# Substitutions in a minibinder against a GntR-type HTH domain

Target, an HTH gntR-type domain-containing protein: MNLDFSSEIPIYIQIAQSIEDGILNGILNEDEVIPSTTEISVKFKINPATVAKGFNLLVDEGIIYKRRGVGMFVSSGSKEKLIQKRKDKFYSNYIVSLIEEAKKLNISTADIIEMIRKGE

Starting binder, 70 residues: MSFIERWLAEIEDPDERREAATELVDELDDLLEEVKRDLAAQGEDNPELREQREMIRSQRREVKAWLASQ

Predicted structure:
């Protein structure tokens, strides 16, 4: 987990993103227990309420679930859900920015396509 | 700035502030139970867990006092 306290992104959002990344990367698998709020709080010196806020975003989305008295776990189907969520936003998160920067640098669409083909 | 004031910094509506603070008390109660279980399992002498327990207790007292003043 890599947290950036100087970032514009609130810490509780970074915590949620780190858990999502762990699920997407296969580090955290379905029905696996997630490190507790207390463990993360102690390890990274973060207010435990802030860690819980980040976890609760994922609970609300159904990405993780809480077993009272036991801990938090990766929900069934979470990886597939997160992949689809990232695919749905791929254009707005990456392609739009690519095109806008290309316009600033006078890179044509044809040039962009050629650059992509080089990376294949 | 106190813990509760920082927690509510982005919320202006008084009803929303009270709702957020109430939700925070519930979360702090859950966190307190979690740290108590960890201490029982790992040893009551764990200094980092004892520090976390005290922090959670202090924050809970502050938020409840703030709610009572509203």

The modelled site included the target's helical stretches Thr37–Val42 and Pro48–Asn56, the loop residues Ser36, Asn47 and Gly69, and Lys66 on a strand. Three binder helices faced it. All structures and binding effects here were computed, and experiments might show otherwise. Each variant was made from, and compared with, the incumbent, the best design up to that point.

## Glu34 and the hydrophobic contacts

E34Y replaced a helix 2 glutamate that hydrogen-bonded to target Ser36, Thr37 and Thr38, including both threonine backbones. For binding, it was predicted to be detrimental. The variant had no reliable placement on the target, perhaps because tyrosine cannot reproduce a carboxylate's compact set of hydrogen bonds.

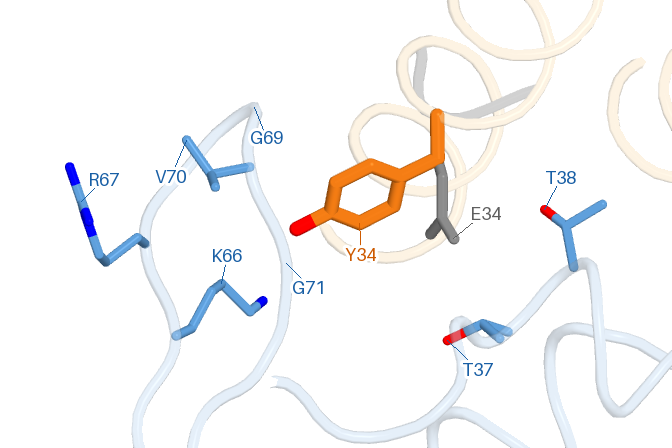
E34Y near target Thr37, Thr38 and Gly69, with the old side chain gray, the new one orange and target residues blue. These views use one predicted model apiece and draw its polar contacts as dashes; the discussion ignores those that don't recur across predictions.

E34T was combined with E48V and Q52I in helix 3, where both original residues lay against target Val42 and Gln52 hydrogen-bonded to Ser41. The complex was predicted to form far less readily, and its geometry was uncertain. Lost hydrogen bonds could explain this, though no single substitution could be blamed.

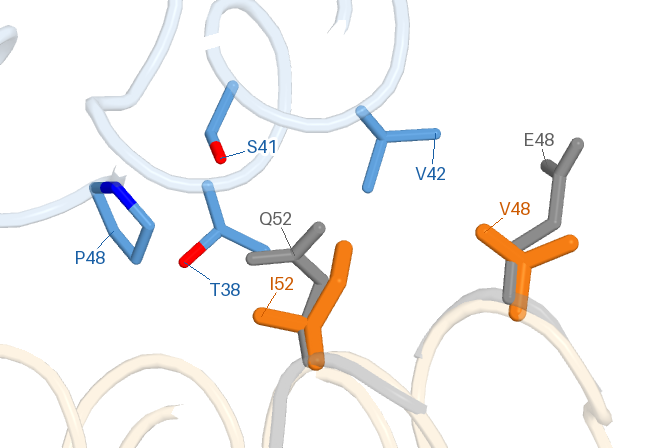
Q52I and E48V, overlaid on the incumbent's pose, with target Ser41 and Val42.

F3M, L28A and L31A came together. Binder Phe3 grazed target Asn47 and Ala49, Leu28 grazed Ala49, and Leu31 nestled against Thr37, Pro48, Ala49 and Ala52. The set was expected to weaken binding. No dependable arrangement emerged, plausibly because the alanines left hydrophobic space unfilled.

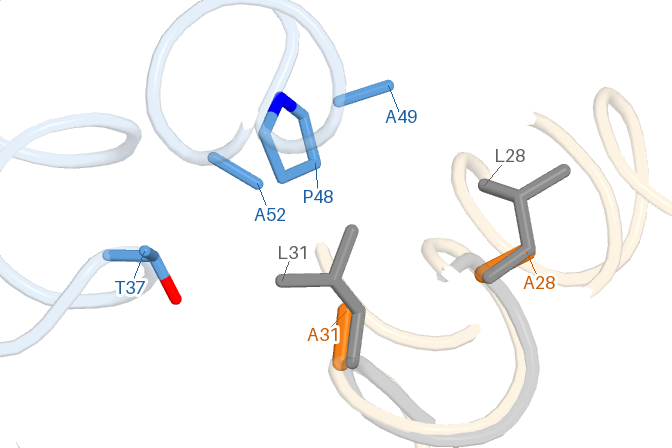
L31A and L28A, overlaid on the incumbent's pose, with target Thr37, Pro48, Ala49 and Ala52.

L28I alone altered the helix 2 leucine that brushed target Ala49. Predicted affinity fell, and the docking became uncertain. So light a contact did not explain the result, although isoleucine's branching near the backbone may have disturbed the binder's own packing.

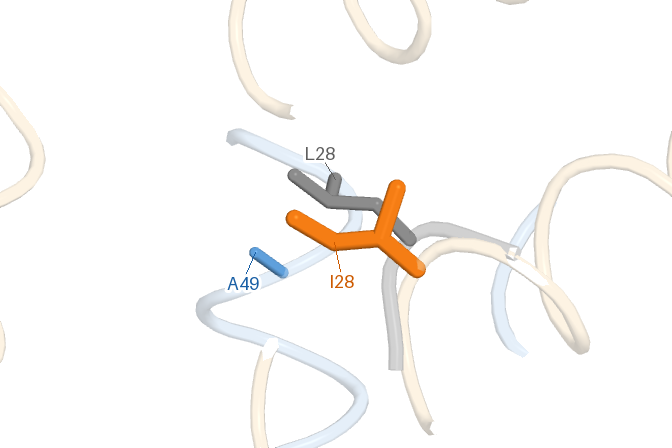
L28I beside target Ala49.

F3N, E34Y and M55Y changed the binder's light contact with target Asn47 and Ala49, its hydrogen bonds to Ser36–Thr38, and its methionine on Pro48. The models indicated greatly impaired binding, without a trustworthy pose. E34Y alone had cost less, suggesting that one or both companions added harm.

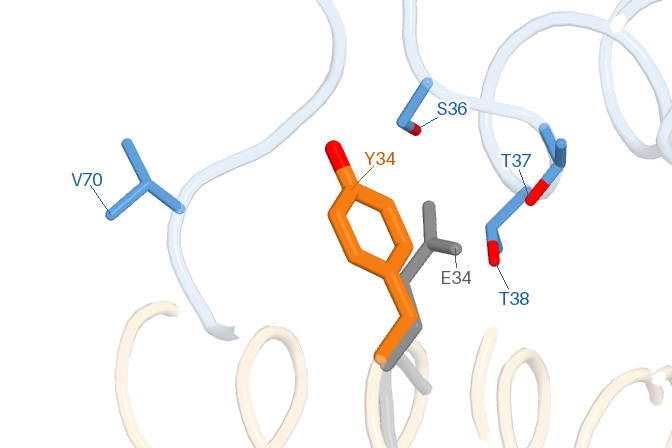
E34Y, overlaid on the incumbent's pose, with target Ser36, Thr37 and Thr38.

## The Asn47 loop and the helix 2 face

R6E and R50Q replaced binder arginines with no lasting target contact, while Q59E changed a helix 3 glutamine that skimmed target Asn47. The trio was predicted to benefit binding and became the incumbent. Glu59 hydrogen-bonded to Asn47, binder Met55 gained packing there, and positions 6 and 50 stayed out of contact. The new bond may have helped, as may a more negative binder facing a site with several basic residues.

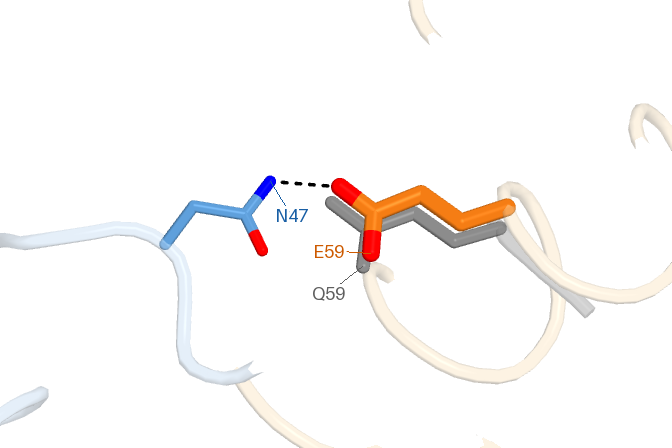
Q59E beside target Asn47.

L24I, E34K and E48R replaced a leucine brushing target Ala49, the glutamate bonded to Ser36 and Thr38, and the glutamate against Val42. The modelled complex formed far less readily and had no well-defined geometry. Lysine cannot accept hydrogen bonds as Glu34 did, and the two charge reversals may also have opposed the site's basic residues.

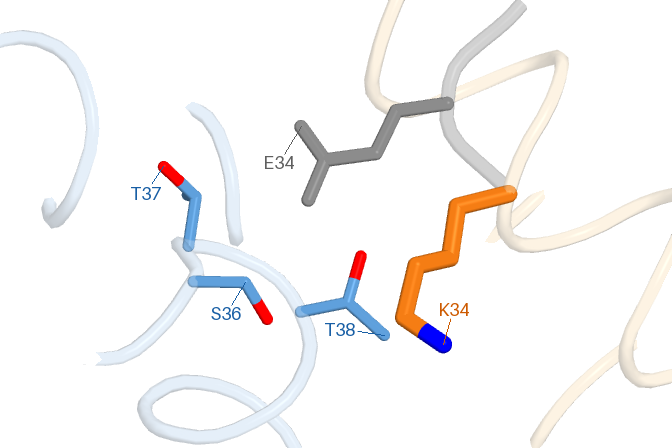
E34K with target Ser36, Thr37 and Thr38.

L31I reshaped the leucine on target Thr37, Pro48 and Ala52, and E59M replaced the glutamate bonded to Asn47. The pair was expected to weaken binding sharply. The binder could not be placed reliably; altered packing, the missing carboxylate or both may have been responsible.

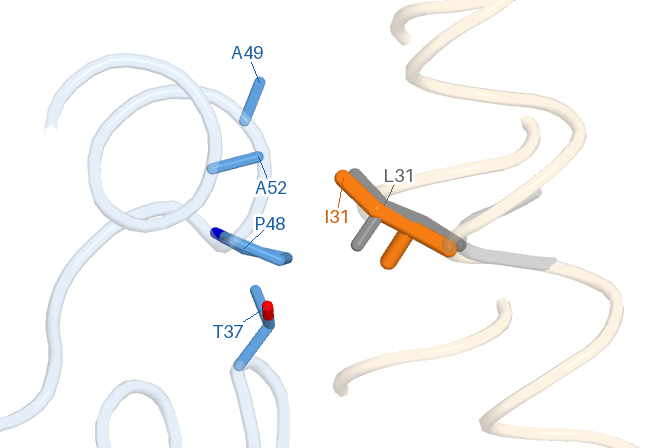
L31I, overlaid on the incumbent's pose, with target Thr37, Pro48, Ala49 and Ala52.

## Contacts at Asn56 and Ser41

E27Q changed a helix 2 residue that rested on target Ala52 and hydrogen-bonded to Asn56, while L49A shortened a helix 3 leucine that grazed Val42. Predicted affinity fell steeply, with no credible pose. Glutamine can still hydrogen-bond and Leu49 made little contact, so the interface offered no clear explanation.

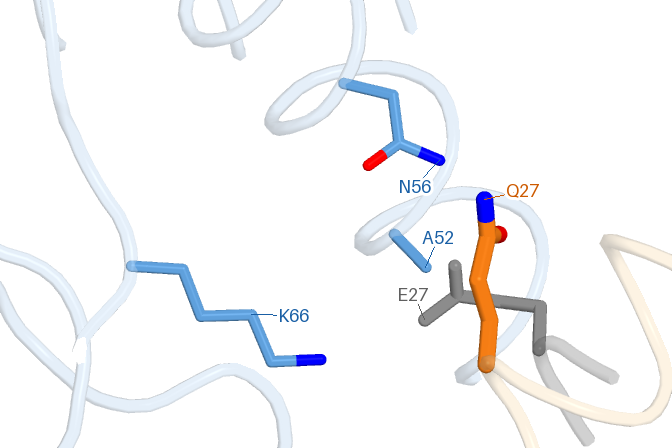
E27Q with target Ala52, Asn56 and Lys66.

E27T changed the same glutamate on target Ala52 and Asn56, alongside Q52N at the glutamine that bonded to Ser41 and lay against Val42 and Pro48. Computed binding improved, and this variant became the incumbent. Thr27 only brushed its former partners, while Asn52 kept the Ser41 bond but lost the packing. The Asn56 bond was evidently dispensable here. A shorter amide might reach Ser41 with less loss of flexibility, but neither substitution was tested alone.

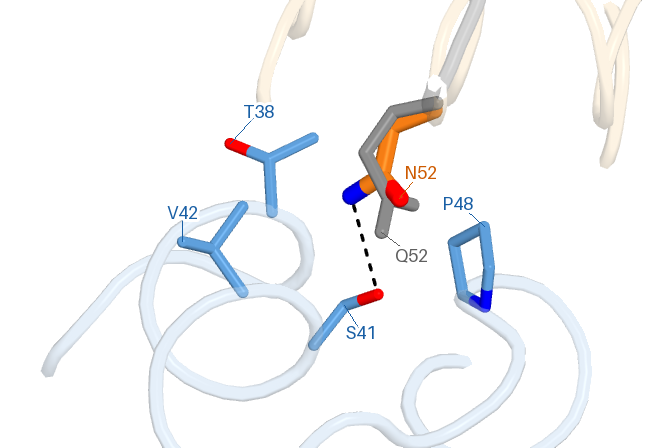
Q52N with target Thr38, Ser41, Val42 and Pro48.

## Around Pro48 and Ala49

L31R, E34P and V35L altered helix 2 where it covered target Thr37, Pro48, Ala49 and Ala52, bonded to Ser36–Thr38, and lightly met Thr38, respectively. They were predicted to be highly detrimental, leaving the placement unresolved. Arginine put a charge at a largely nonpolar patch, and proline both removed the carboxylate and could have distorted the helix.

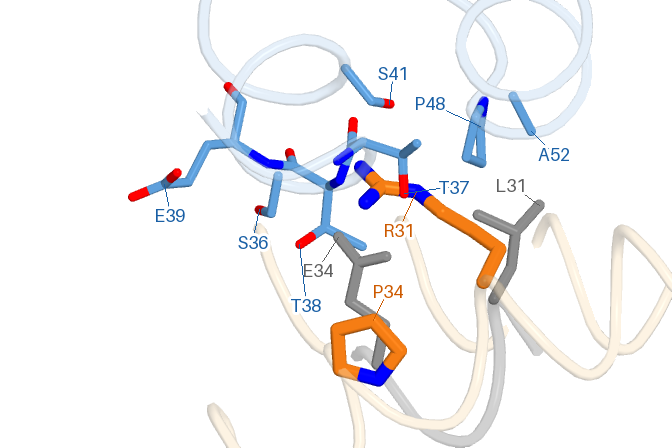
L31R and E34P, overlaid on the incumbent's pose, with target Ser36, Thr37, Thr38 and Pro48.

L31I, at that same patch, was next joined by R37H and E48L, whose original residues lay against target Gly69 and Val42. The complex was predicted to form less readily. Ile31 reached only Pro48 and Ala52, His37 scarcely met Gly69, and Leu48 stayed on Val42. Binder Asp38 also lost a hydrogen bond to target Thr38. Thinner contact along helix 2 was a plausible cause.

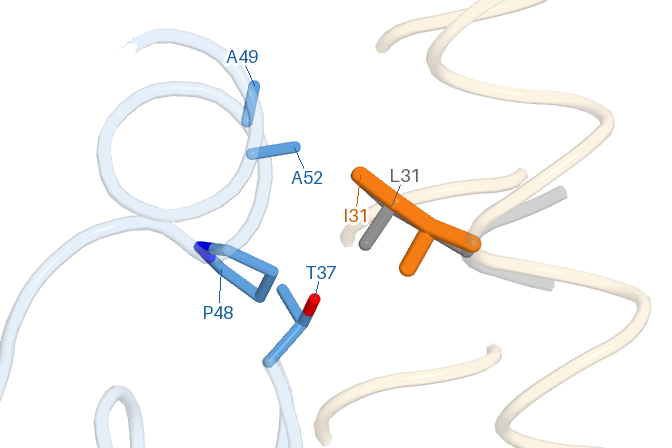
L31I with target Thr37, Pro48, Ala49 and Ala52.

W7F shrank the helix 1 tryptophan lying on target Ala49 and Lys53. It was expected to weaken binding greatly. Phe7 retained only Lys53, and binder Leu31 also lost contact with Ala49. The larger indole ring seemed necessary to span both target residues.

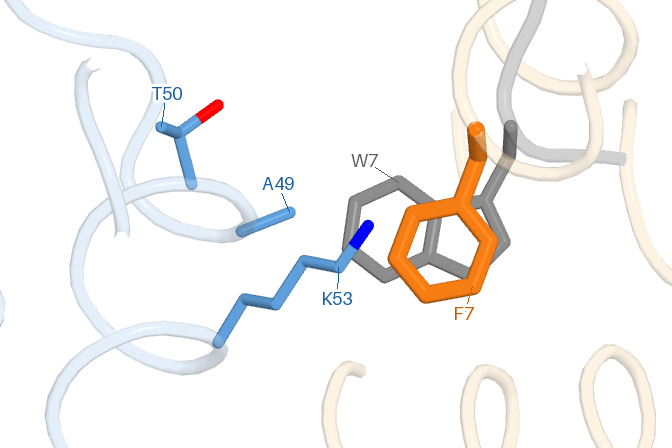
W7F with target Ala49, Thr50 and Lys53.

E59S shortened the glutamate bonded to target Asn47, and modelled affinity dropped. Ser59 kept that bond, but other contacts shifted. Binder Phe3 moved from target Ala49 to Asn47, Met55 gained Pro48, and Glu51 formed a salt bridge with Lys45. Meanwhile, binder Asp30 lost its bridge to target Lys66 and Leu31 lost Thr37. Glutamate's length or charge may have held a more favorable alignment.

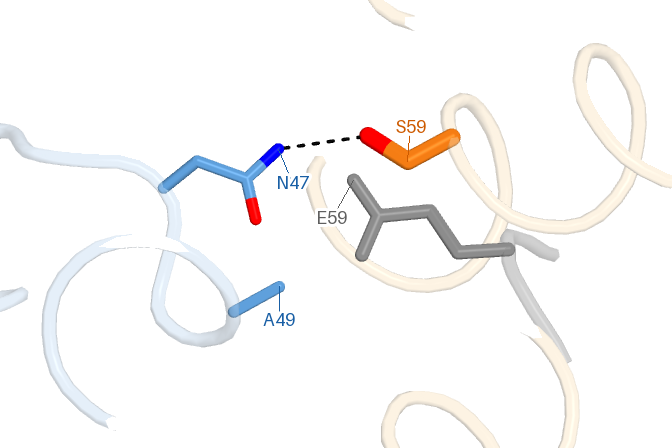
E59S with target Asn47 and Ala49.

F3W enlarged the helix 1 ring on target Ala49, and E48L replaced the glutamate on Val42. The prediction was severely impaired binding, with no settled pose. An earlier variant containing E48L had still docked, which cast suspicion on the bulk of Trp3 without isolating it.

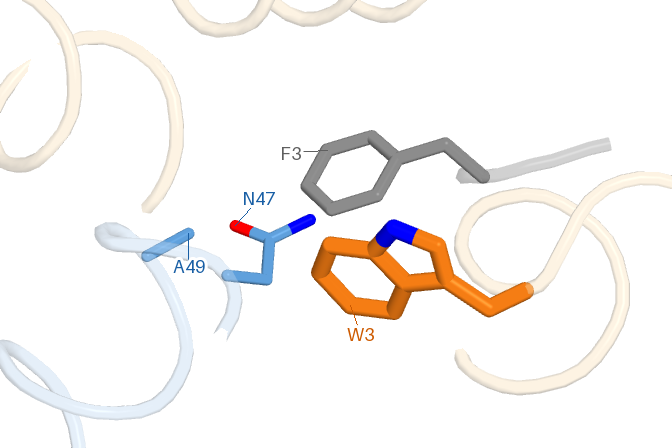
F3W, overlaid on the incumbent's pose, with target Asn47 and Ala49.

## The Thr38 helix and neighboring contacts

E34A removed the binder carboxylate bonded to target Ser36 and Thr38 and to the backbones of Thr37 and Thr38. On its own, it was predicted to be strongly detrimental, and no reliable pose remained. Alanine suits helices and adds no bulk, so the lost hydrogen bonds were the likeliest cause. Acidic side chains often cap the exposed backbone NH groups at the start of a helix, as Glu34 appeared to do on the target.

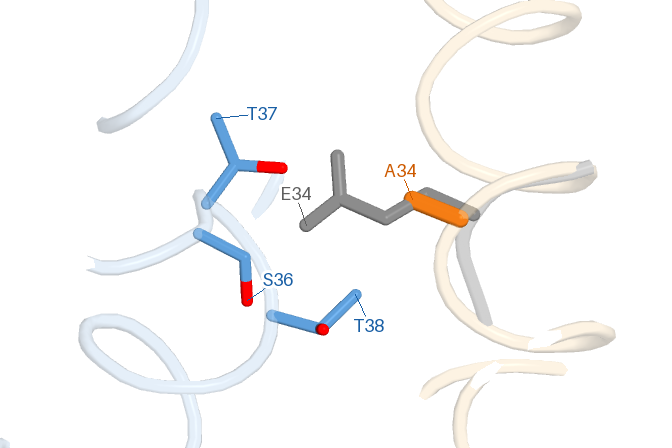
E34A, overlaid on the incumbent's pose, with target Ser36, Thr37 and Thr38.

M55T replaced the helix 3 methionine resting on target Asn47. The complex was predicted to form more readily, and the variant became the incumbent. Thr55 and binder Asn52 now both packed against target Pro48, although binder Leu31 lost its Ala49 contact and Asp38 its bond to Thr38. The compact threonine may have let helix 3 sit more snugly on the proline ring.

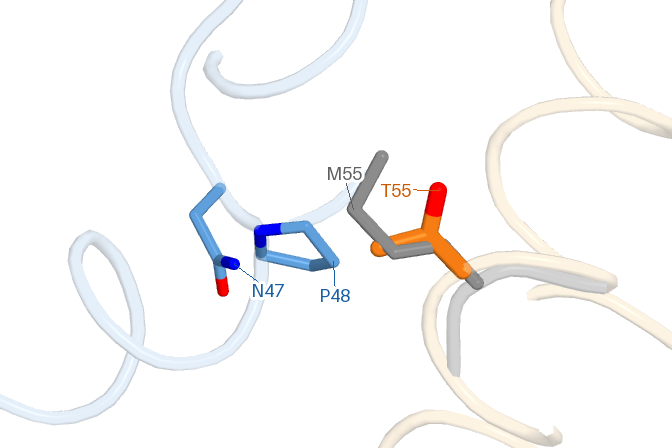
M55T with target Asn47 and Pro48.

F3Y, D38S and E48R changed binder residues that lay on target Ala49, skimmed Thr38 and lay on Val42, respectively. They were expected to weaken binding substantially, and the placement was uncertain. The larger ring at position 3 or the loss of negative charge could have contributed.

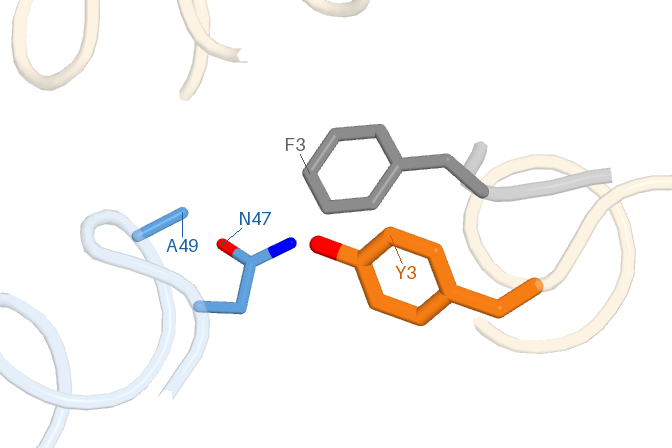
F3Y, overlaid on the incumbent's pose, with target Asn47 and Ala49.

D30E lengthened the aspartate forming salt bridges with target Lys66 and Arg68. With it came L31M, at the leucine on Thr37, Pro48 and Ala52, and N52D, at the asparagine bonded to Ser41 and touching Pro48. Predicted affinity fell sharply, and no convincing pose emerged. These conservative substitutions may together have upset side-chain reach and fit. Extra negative charge was not enough to compensate.

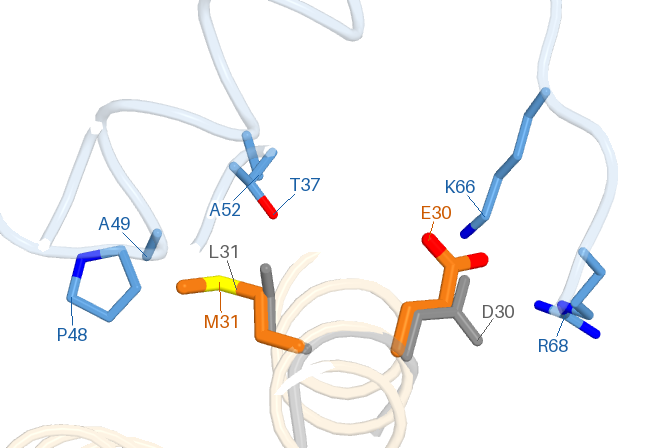
L31M and D30E, overlaid on the incumbent's pose, with target Thr37, Pro48, Ala52, Lys66 and Arg68.

## The resulting interface

The best design carried R6E, E27T, R50Q, Q52N, M55T and Q59E. Its predicted binding was far better than that of the starting binder, and its interface was modelled with confidence.

Final sequence: MSFIEEWLAEIEDPDERREAATELVDTLDDLLEEVKRDLAAQGEDNPELQENRETIRSERREVKAWLASQ

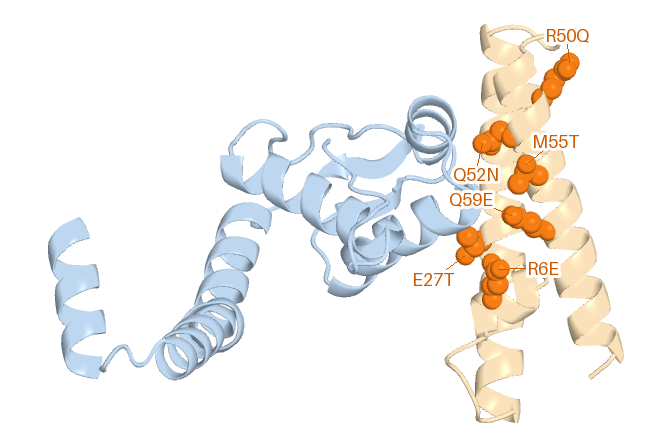
The final complex, with the target pale blue, the binder pale orange and side chains that differ from the start as orange spheres.

The predictions favored a glutamate at binder position 34 to hydrogen-bond with target Ser36–Thr38, and a tryptophan at 7 to span Ala49 and Lys53. Single substitutions supported both, along with leucine over isoleucine at 28 and glutamate over serine at 59, opposite Asn47. Around target Pro48, the models preferred a compact threonine at 55, accompanied by Ile56 and by Asn52, which also bonded to Ser41.

The evidence was less direct for binder Leu31 on target Thr37, Pro48 and Ala52, Phe3 on Ala49, Asp30 at Lys66 and Arg68, Arg37 on Gly69, and Glu48 on Val42. Every variant that changed one of these fared worse, but each carried other substitutions too. The predictions argued chiefly against removing the carboxylate at 34 or shrinking the ring at 7, and more tentatively against reshaping Leu31, enlarging Phe3 or turning interface acids into bases.